# Editing a minibinder against an archaeal asparaginase/glutaminase domain protein

The target was an asparaginase/glutaminase C-terminal domain-containing protein from a Thermoplasmatales archaeon: MCEDVALVYFYPGMRADDIPEKKGIVIMGTGLGHVSKNLLSRLKELIENGSTVVMTSQCLYGRVNLNVYSTGRELLKIGVIPAEDMLPEVAYVKLMWVLAHAKDREEIKKLMLTNIAGEIGDRTLY

The starting design was an 83-residue minibinder: NDEKFVEEVVKIYKKFSKLKNPRFRRFLKDLFKFMGGFDDYEMIKKIFKRMLKHSNSKDRKVIIKLVKEFFNDEEVAEILKEF

The predicted pose of the binder on its target:
Amino acid sequence: MCEDVALVYFYPGMRADDIPEKKGIVIMGTGLGHVSKNLLSRLKELIENGSTVVMTSQCLYGRVNLNVYSTGRELLKIGVIPAEDMLPEVAYVKLMWVLAHAKDREEIKKLMLTNIAGEIGDRTLY
Amino acid sequence: NDEKFVEEVVKIYKKFSKLKNPRFRRFLKDLFKFMGGFDDYEMIKKIFKRMLKHSNSKDRKVIIKLVKEFFNDEEVAEILKEF
């Protein structure tokens, strides 16, 4: 497992250097996965330097949709992965596994967005 | 690597086990769906054993129910033999 992953809670006043440089970064955004515009350049820098950035929601049953607003579309453009309705803590441990097993950035994105339980079998709670 | 993953999952369990909120219940459900997709049943057994070792009597009942829903009777007996 890749332990070089951070779980980052977004709050309005967060500074760019409050986001650490890690191999994996899971952001807990507000609402649909929102962060303030001042963080875009930091996230772009981190991704260009090889980090994987995953957007989640602070809302308990929230679903990330980065296509709805202009800042969200910019996050998609720089390579932020929208984790849909995945709980931030689940995305965090999933990213630890994915970073240890994926060969490249495209496979990281594919694995993060794949519903592995729904694809592989019947070992669910029901 | 597997031991580190087990440690992180158990740490998240410990953080949320004392919180009576929907995030804890959703975390357990999503975690087992995720782990069931890996076919790494030895890692899954390690996680259950560690959670049982940490659990209070109330959580223990919930965890045992999850073990029984995921594993057959022989596997359940193996997991529970230390408890």

The site centred on the target's helical residues Glu89, Val90, Tyr92, Val93, Lys94, Met96 and Trp97. Around them lay its N-terminus and loops carrying Leu60, Tyr61, Asp85 to Leu87, Ile116 and Ala117. The binder engaged this surface mainly through its first two helices.

Every structure here, and every gain, loss or lack of change in binding, was computed rather than measured. Each round edited the best design so far, called the template. Edited positions always belong to the binder.

## Round 1: Lys33Arg

Lys33Arg was predicted to leave binding about the same, so the starting design remained the template. In helix 2, lysine had rested against the target's Ala117. Arginine kept the charge but found no lasting partner, and the binder shifted, suggesting that this contact mattered little.

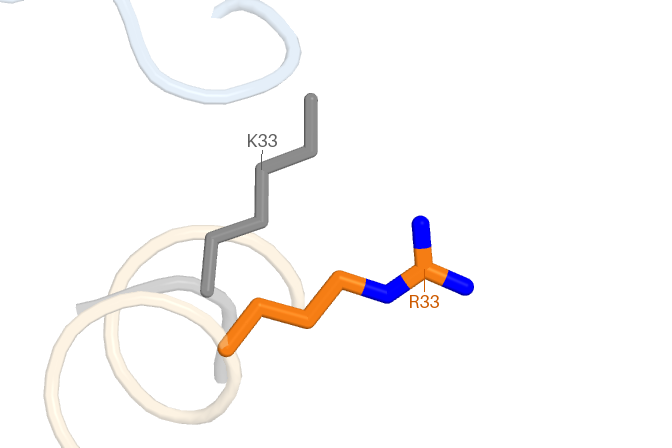
Lys33Arg, with the old binder laid onto the new pose and no target residue near enough to draw; close-ups show old side chains in gray, new ones in orange and target residues in blue. In every panel, a dashed line is a polar contact in that particular model; the text goes by what most predictions agree on, which may be fewer bonds.

## Round 2: Gly36Ser

Predicted binding hardly moved with Gly36Ser, which was set aside. This helix 2 glycine had only grazed the target's Arg123. The pose shifted, and serine's hydroxyl found no stable partner.

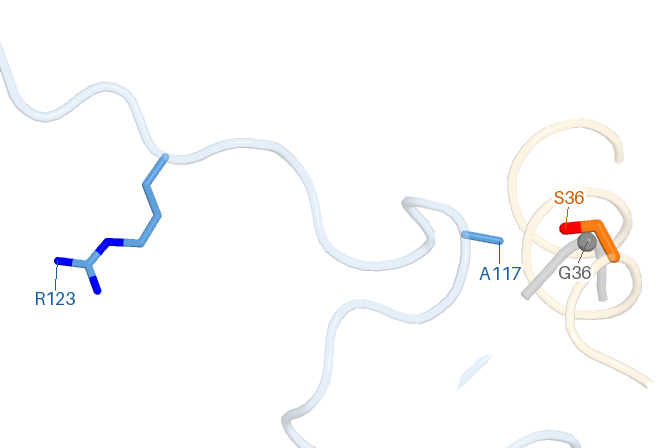
Gly36Ser with target Ala117 and Arg123.

## Round 3: Pro22Trp

Pro22Trp was predicted to be neutral and was not kept. Early in helix 2, tryptophan preserved proline's contact with the target's Leu60, and also packed against and hydrogen-bonded to its Tyr61. The contacts do not explain why this brought no benefit.

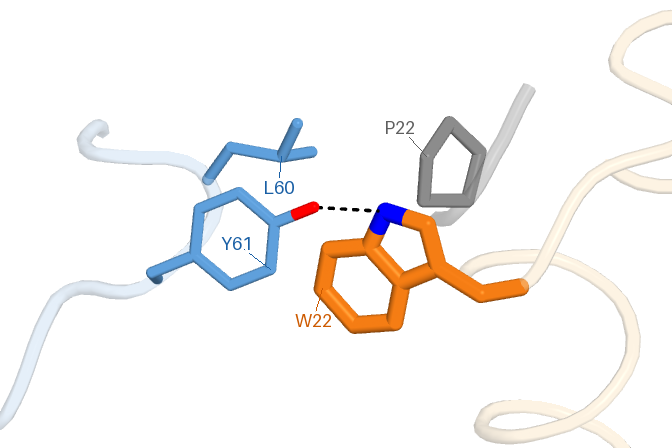
Pro22Trp with target Leu60 and Tyr61.

## Round 4: Asp30Gln

Asp30Gln made little predicted difference, and the template stood. Aspartate, in helix 2, had touched the target's Val90. The longer glutamine also reached target Met86 and hydrogen-bonded to the backbone of Asp85 and Leu87, without an evident payoff.

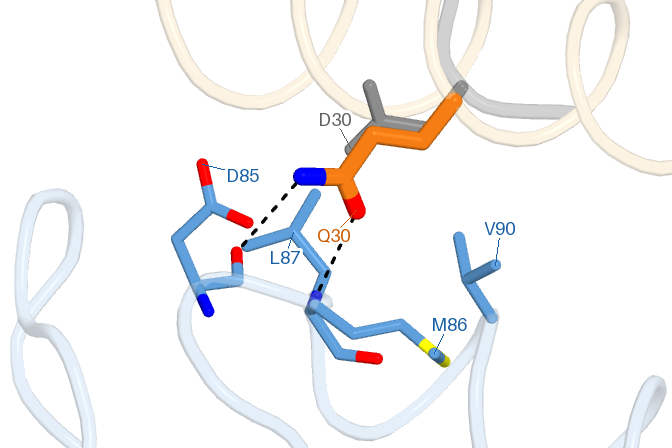
Asp30Gln with target Asp85, Met86, Leu87 and Val90.

## Round 5: Asn1Asp + Gly36Ser + Phe38Leu

Together, Asn1Asp + Gly36Ser + Phe38Leu were predicted to boost binding, and all three entered the template. The binder's first residue lost a faint contact with target Met1, while position 36 traded a light touch on target Arg123 for one on Ala117. In the loop after helix 2, leucine replaced phenylalanine against the target's Trp97.

The binder resettled, bringing its Val9 onto target Val93 and its Phe34 onto target Ile116 and Glu119. Better nonpolar packing may explain the gain, but no single edit could be credited.

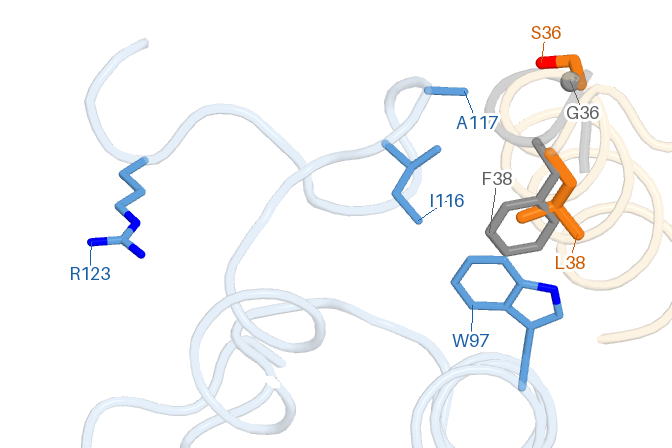
Phe38Leu and Gly36Ser with target Trp97, Ile116, Ala117 and Arg123.

## Round 6: Gly37Ala

Gly37Ala was predicted to diminish binding and was dropped. Glycine, in helix 2, had brushed the target's Ile116 and Ala117, and alanine met them more fully. However, the binder's Val9, Phe27 and Phe34 lost contact with target Val93, Val90 and Ile116, respectively. The added methyl may have propped the surfaces apart.

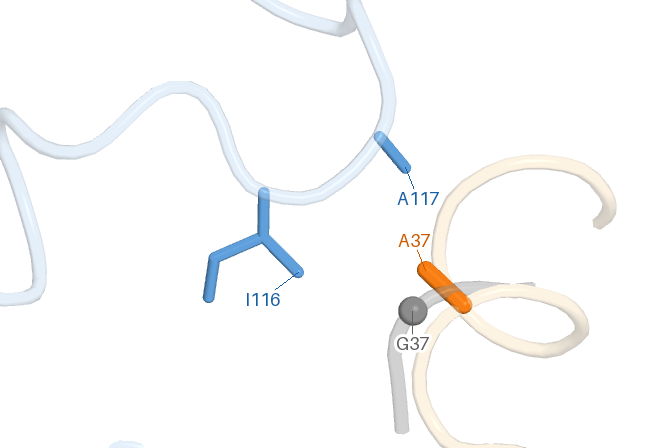
Gly37Ala with target Ile116 and Ala117.

## Round 7: Phe27Lys

With Phe27Lys, binding was predicted to diminish, so phenylalanine stayed. Its ring, in helix 2, had lain against the target's Glu89 and Val90. The variant could not be placed reliably, but a charged, flexible chain was plausibly a poor substitute for this nonpolar cover.

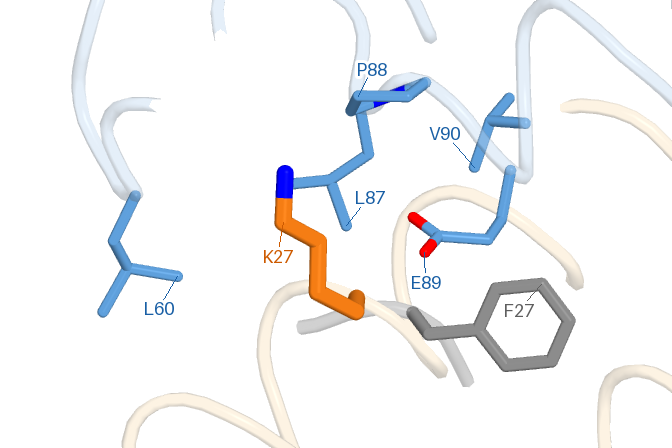
Phe27Lys, laid onto the earlier pose, with target Leu60, Leu87, Pro88, Glu89 and Val90.

## Round 8: Glu8Asp + Val9Ile + Arg26Tyr

Glu8Asp + Val9Ile + Arg26Tyr was predicted to diminish binding, and none was retained. In helix 1, Glu8 had hydrogen-bonded to the target's Tyr92 and touched Met96. Aspartate instead bonded to the target's Met1 backbone, uncomfortably near the like charge of its Glu3. Position 9 moved from target Val93 to Met1, and the binder's Ile12 left target Glu89 and Tyr92 for Val93 and Met96.

In helix 2, tyrosine touched target Leu60 but lost arginine's hydrogen bonds to the Leu60 and Asp85 backbone. Any of these changes could have contributed.

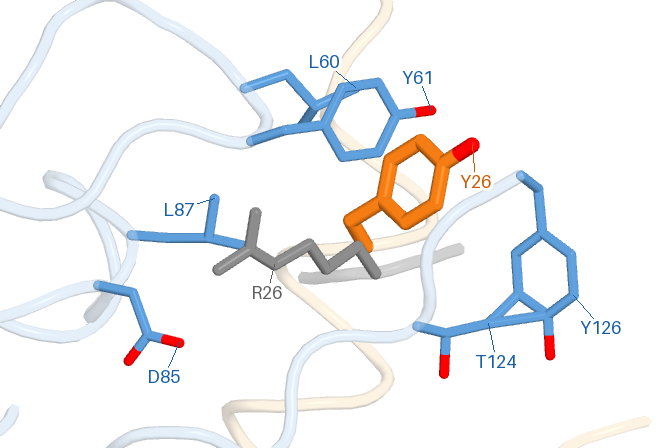
Arg26Tyr with target Leu60, Tyr61, Asp85, Leu87, Thr124 and Tyr126.

## Round 9: Lys33Phe

Lys33Phe was predicted to diminish binding and was discarded. Lysine had only skimmed the target's Ala117 and Gly118, and the variant had no dependable placement. Since arginine had been tolerated earlier, this edge position may prefer a flexible, charged side chain.

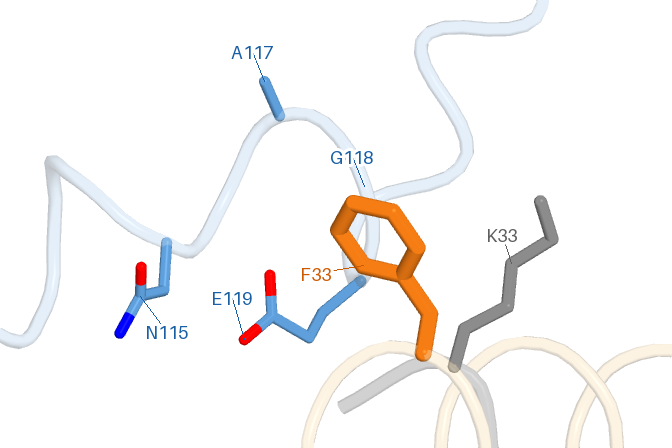
Lys33Phe with target Asn115, Ala117, Gly118 and Glu119.

## Round 10: Asp30Gln

On this template, Asp30Gln was predicted to boost binding and was adopted. Aspartate had made only glancing contact with the target's Leu87, Val90 and Glu119. Glutamine again hydrogen-bonded to the target's Asp85 and Leu87 backbone and met Met86 and Val90, while the binder's Lys33 settled against target Gly118.

A neutral amide can both donate and accept hydrogen bonds, which suits exposed backbone. The contrast with round 4 suggested that its value depended on the pose adopted in round 5.

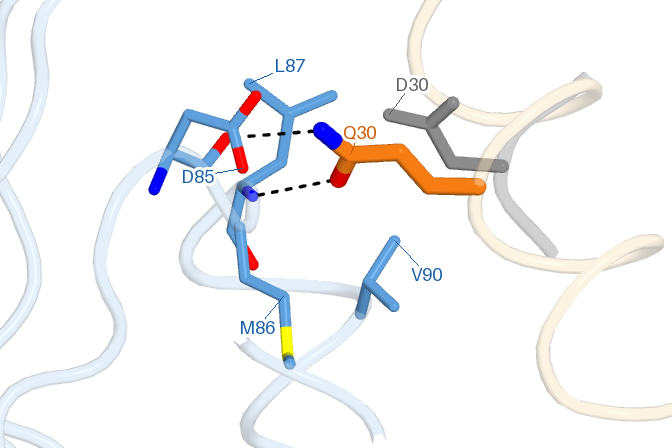
Asp30Gln with target Asp85, Met86, Leu87 and Val90.

## Round 11: Lys4Ala

Lys4Ala had essentially no predicted effect, and lysine was retained. In helix 1, alanine kept the contact with the target's Glu3 and added Met1, so the positive charge appeared dispensable.

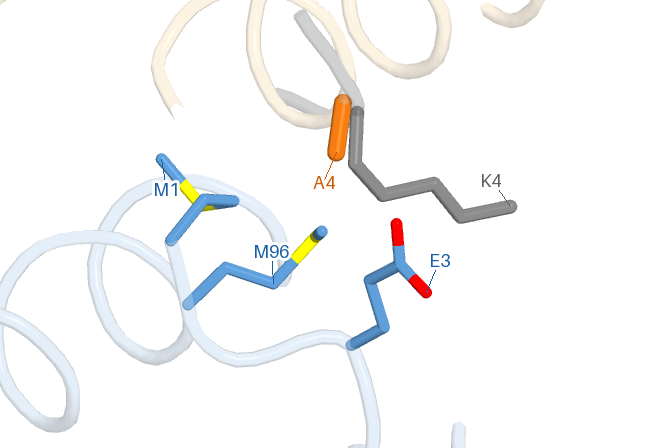
Lys4Ala with target Met1, Glu3 and Met96.

## Round 12: Ser36Trp

Binding was predicted to diminish with Ser36Trp, which was not kept. Serine had lacked a persistent partner, whereas tryptophan reached the target's Ile120. The binder's Lys4 gained a salt bridge to target Glu3, but its Lys33 left target Gly118. The large ring may have disturbed the fit along this loop.

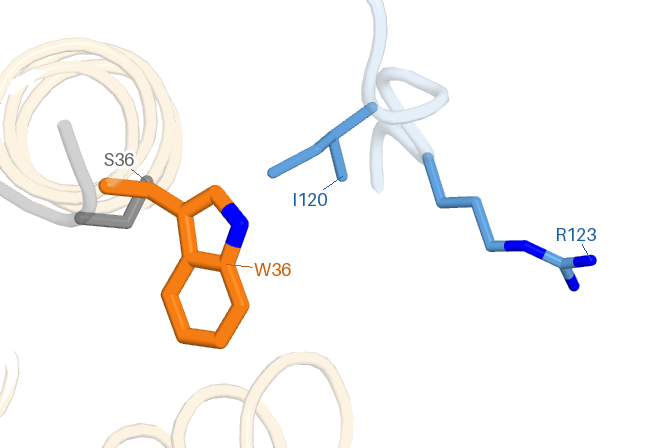
Ser36Trp with target Ile120 and Arg123.

## Round 13: Phe5Ala + Arg26Asn + Phe38Leu's reversal to a polar residue, Leu38Asn

Phe5Ala + Arg26Asn + Leu38Asn was predicted to diminish binding greatly, leaving the template unchanged. Phe5, in helix 1, had covered the target's Met1, Val93 and Trp97. Arg26 had lain along target Tyr61 and Leu87 and bonded to the Asp85 backbone, and Leu38 had met target Trp97. No trustworthy arrangement emerged. Smaller or more polar replacements probably weakened several anchors, though their shares could not be separated.

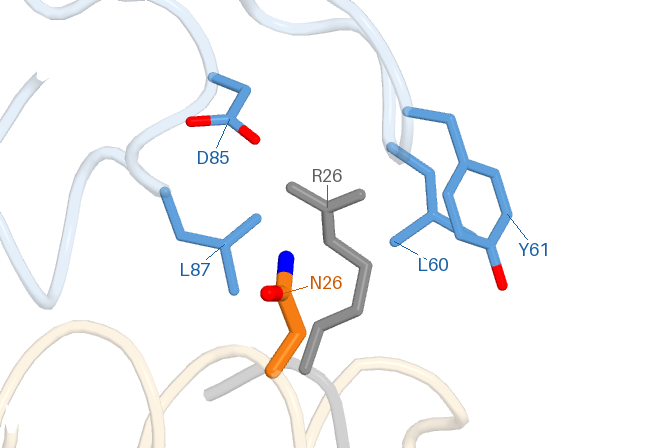
Arg26Asn, laid onto the earlier pose, with target Leu60, Tyr61, Asp85 and Leu87.

## Round 14: Met35Leu

Met35Leu was predicted to boost binding and joined the template. Neither side chain at this helix 2 position held a contact with the target, and the binder's Phe5 lost target Met1. The interface therefore offered no explanation, although leucine might have steadied the binder's own fold.

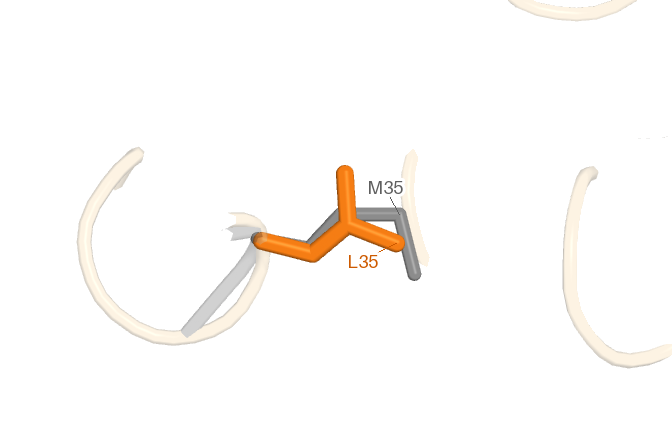
Met35Leu, with no target residue near enough to draw.

## Round 15: Glu8Leu + Phe27Tyr + Asp40His

Glu8Leu + Phe27Tyr + Asp40His was predicted to diminish binding sharply, and the set was dropped. Leucine met the target's Met1, Val93 and Met96 but could not hydrogen-bond to Tyr92, and the binder's Val9 lost target Val93. Tyrosine kept phenylalanine's partners, target Glu89 and Val90, perhaps burying its hydroxyl at a cost. Loop position 40, previously free, now grazed target Trp97. No single cause was isolated.

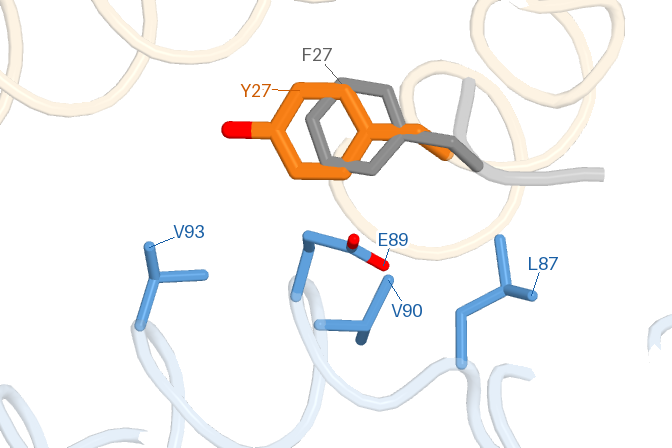
Phe27Tyr with target Leu87, Glu89, Val90 and Val93.

## Round 16: Phe16Lys

Phe16Lys was predicted to diminish binding severely and was not carried forward. The helix 1 ring had rested against the target's Glu89. Lysine kept that contact and formed a salt bridge, as did the binder's Arg26 with target Asp85. These charge pairs apparently could not replace the ring, which may also have supported the binder's fold.

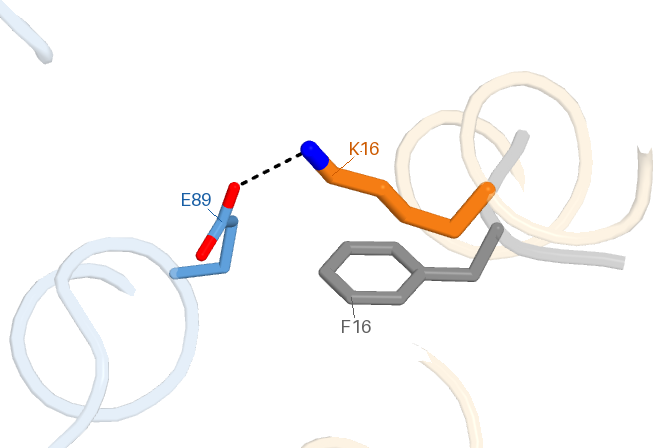
Phe16Lys with target Glu89.

## Round 17: Lys4Arg + Glu8Tyr + Ile12Arg

For Lys4Arg + Glu8Tyr + Ile12Arg, binding was predicted to diminish steeply, so the template stayed. Position 4 exchanged contact with target Cys2 for a salt bridge to Glu3. Tyrosine at position 8 also bonded to target Glu3, abandoning Tyr92. Ile12 had fitted against target Glu89 and Tyr92, whereas arginine merely brushed Leu7, Glu89 and Val93. Looser helix 1 packing was a plausible cause, but the edits were not tested separately.

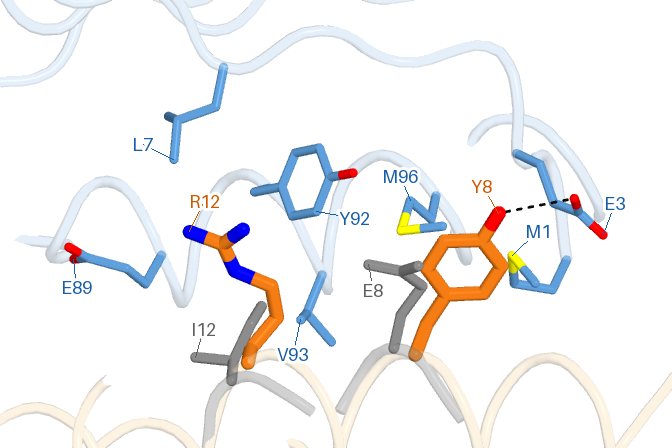
Glu8Tyr and Ile12Arg with target Met1, Glu3, Leu7, Glu89, Tyr92, Val93 and Met96.

## Round 18: Arg23Ile

Arg23Ile was predicted to boost binding and became part of the template. In helix 2, arginine had touched the target's Leu60 and Leu87 and formed a salt bridge with Glu89. Isoleucine nestled against target Leu60 and Tyr61, and its backbone hydrogen-bonded to Tyr61.

As the pose shifted, the binder's Lys15 took over the Glu89 salt bridge and its Phe16 reached target Leu87. Binder Phe5 moved from target Trp97 to Met1, while binder Glu8 and Pro22 lost target Met96 and Leu60, respectively. A compact hydrophobic residue seemed to suit this patch.

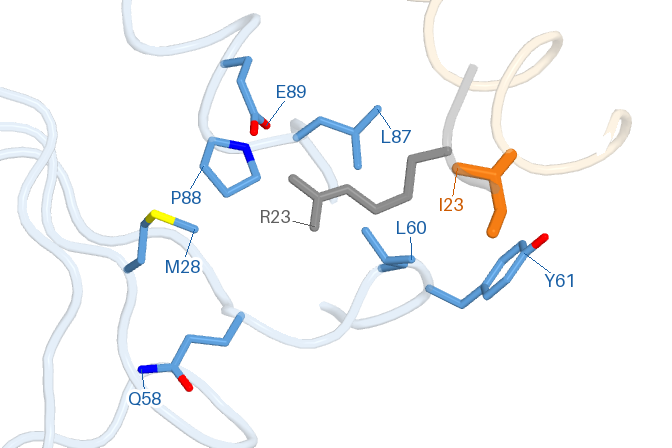
Arg23Ile with target Met28, Gln58, Leu60, Tyr61, Leu87, Pro88 and Glu89.

## The final design

The best design carried Asn1Asp + Arg23Ile + Asp30Gln + Met35Leu + Gly36Ser + Phe38Leu. It was predicted to bind far better than the start, with a confidently modelled interface.

Its sequence was: DDEKFVEEVVKIYKKFSKLKNPIFRRFLKQLFKFLSGLDDYEMIKKIFKRMLKHSNSKDRKVIIKLVKEFFNDEEVAEILKEF

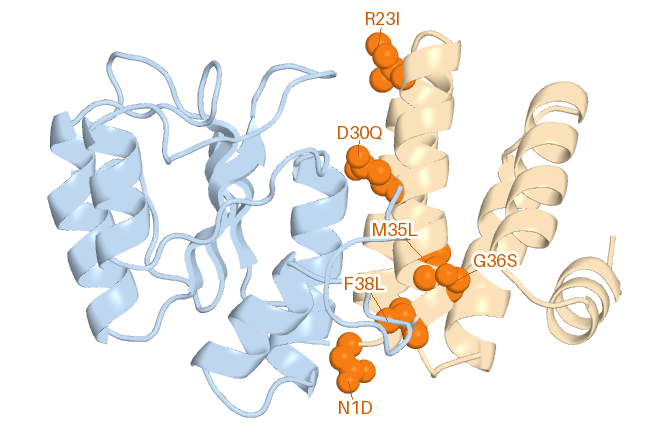
The final complex, with the target in pale blue, the binder in pale orange and side chains differing from the start as orange spheres.

## What this target wants from a binder

The predictions favored nonpolar cover along the target's helix and neighboring loops. Binder Phe5, Val9 and Ile12 supplied it around target Tyr92, Val93 and Met96, binder Phe16 and Phe27 around Leu87, Glu89 and Val90, and binder Phe34 and Leu38 around Trp97 and Ile116. Isoleucine at position 23 suited target Leu60 and Tyr61.

Favored polar contacts came from long side chains: binder Arg26 and Gln30 reached the target's loop backbone, and binder Lys15 paired with target Glu89. Leucine was preferred at position 35, away from the interface. Every variant replacing Glu8 fared worse, though always alongside other edits.

The predictions argued against lysine in place of the rings at binder positions 16 and 27, phenylalanine at 33, tryptophan at 36 and even a methyl at 37. Extra contacts or salt bridges were no guarantee of better predicted binding, especially where they cost existing packing.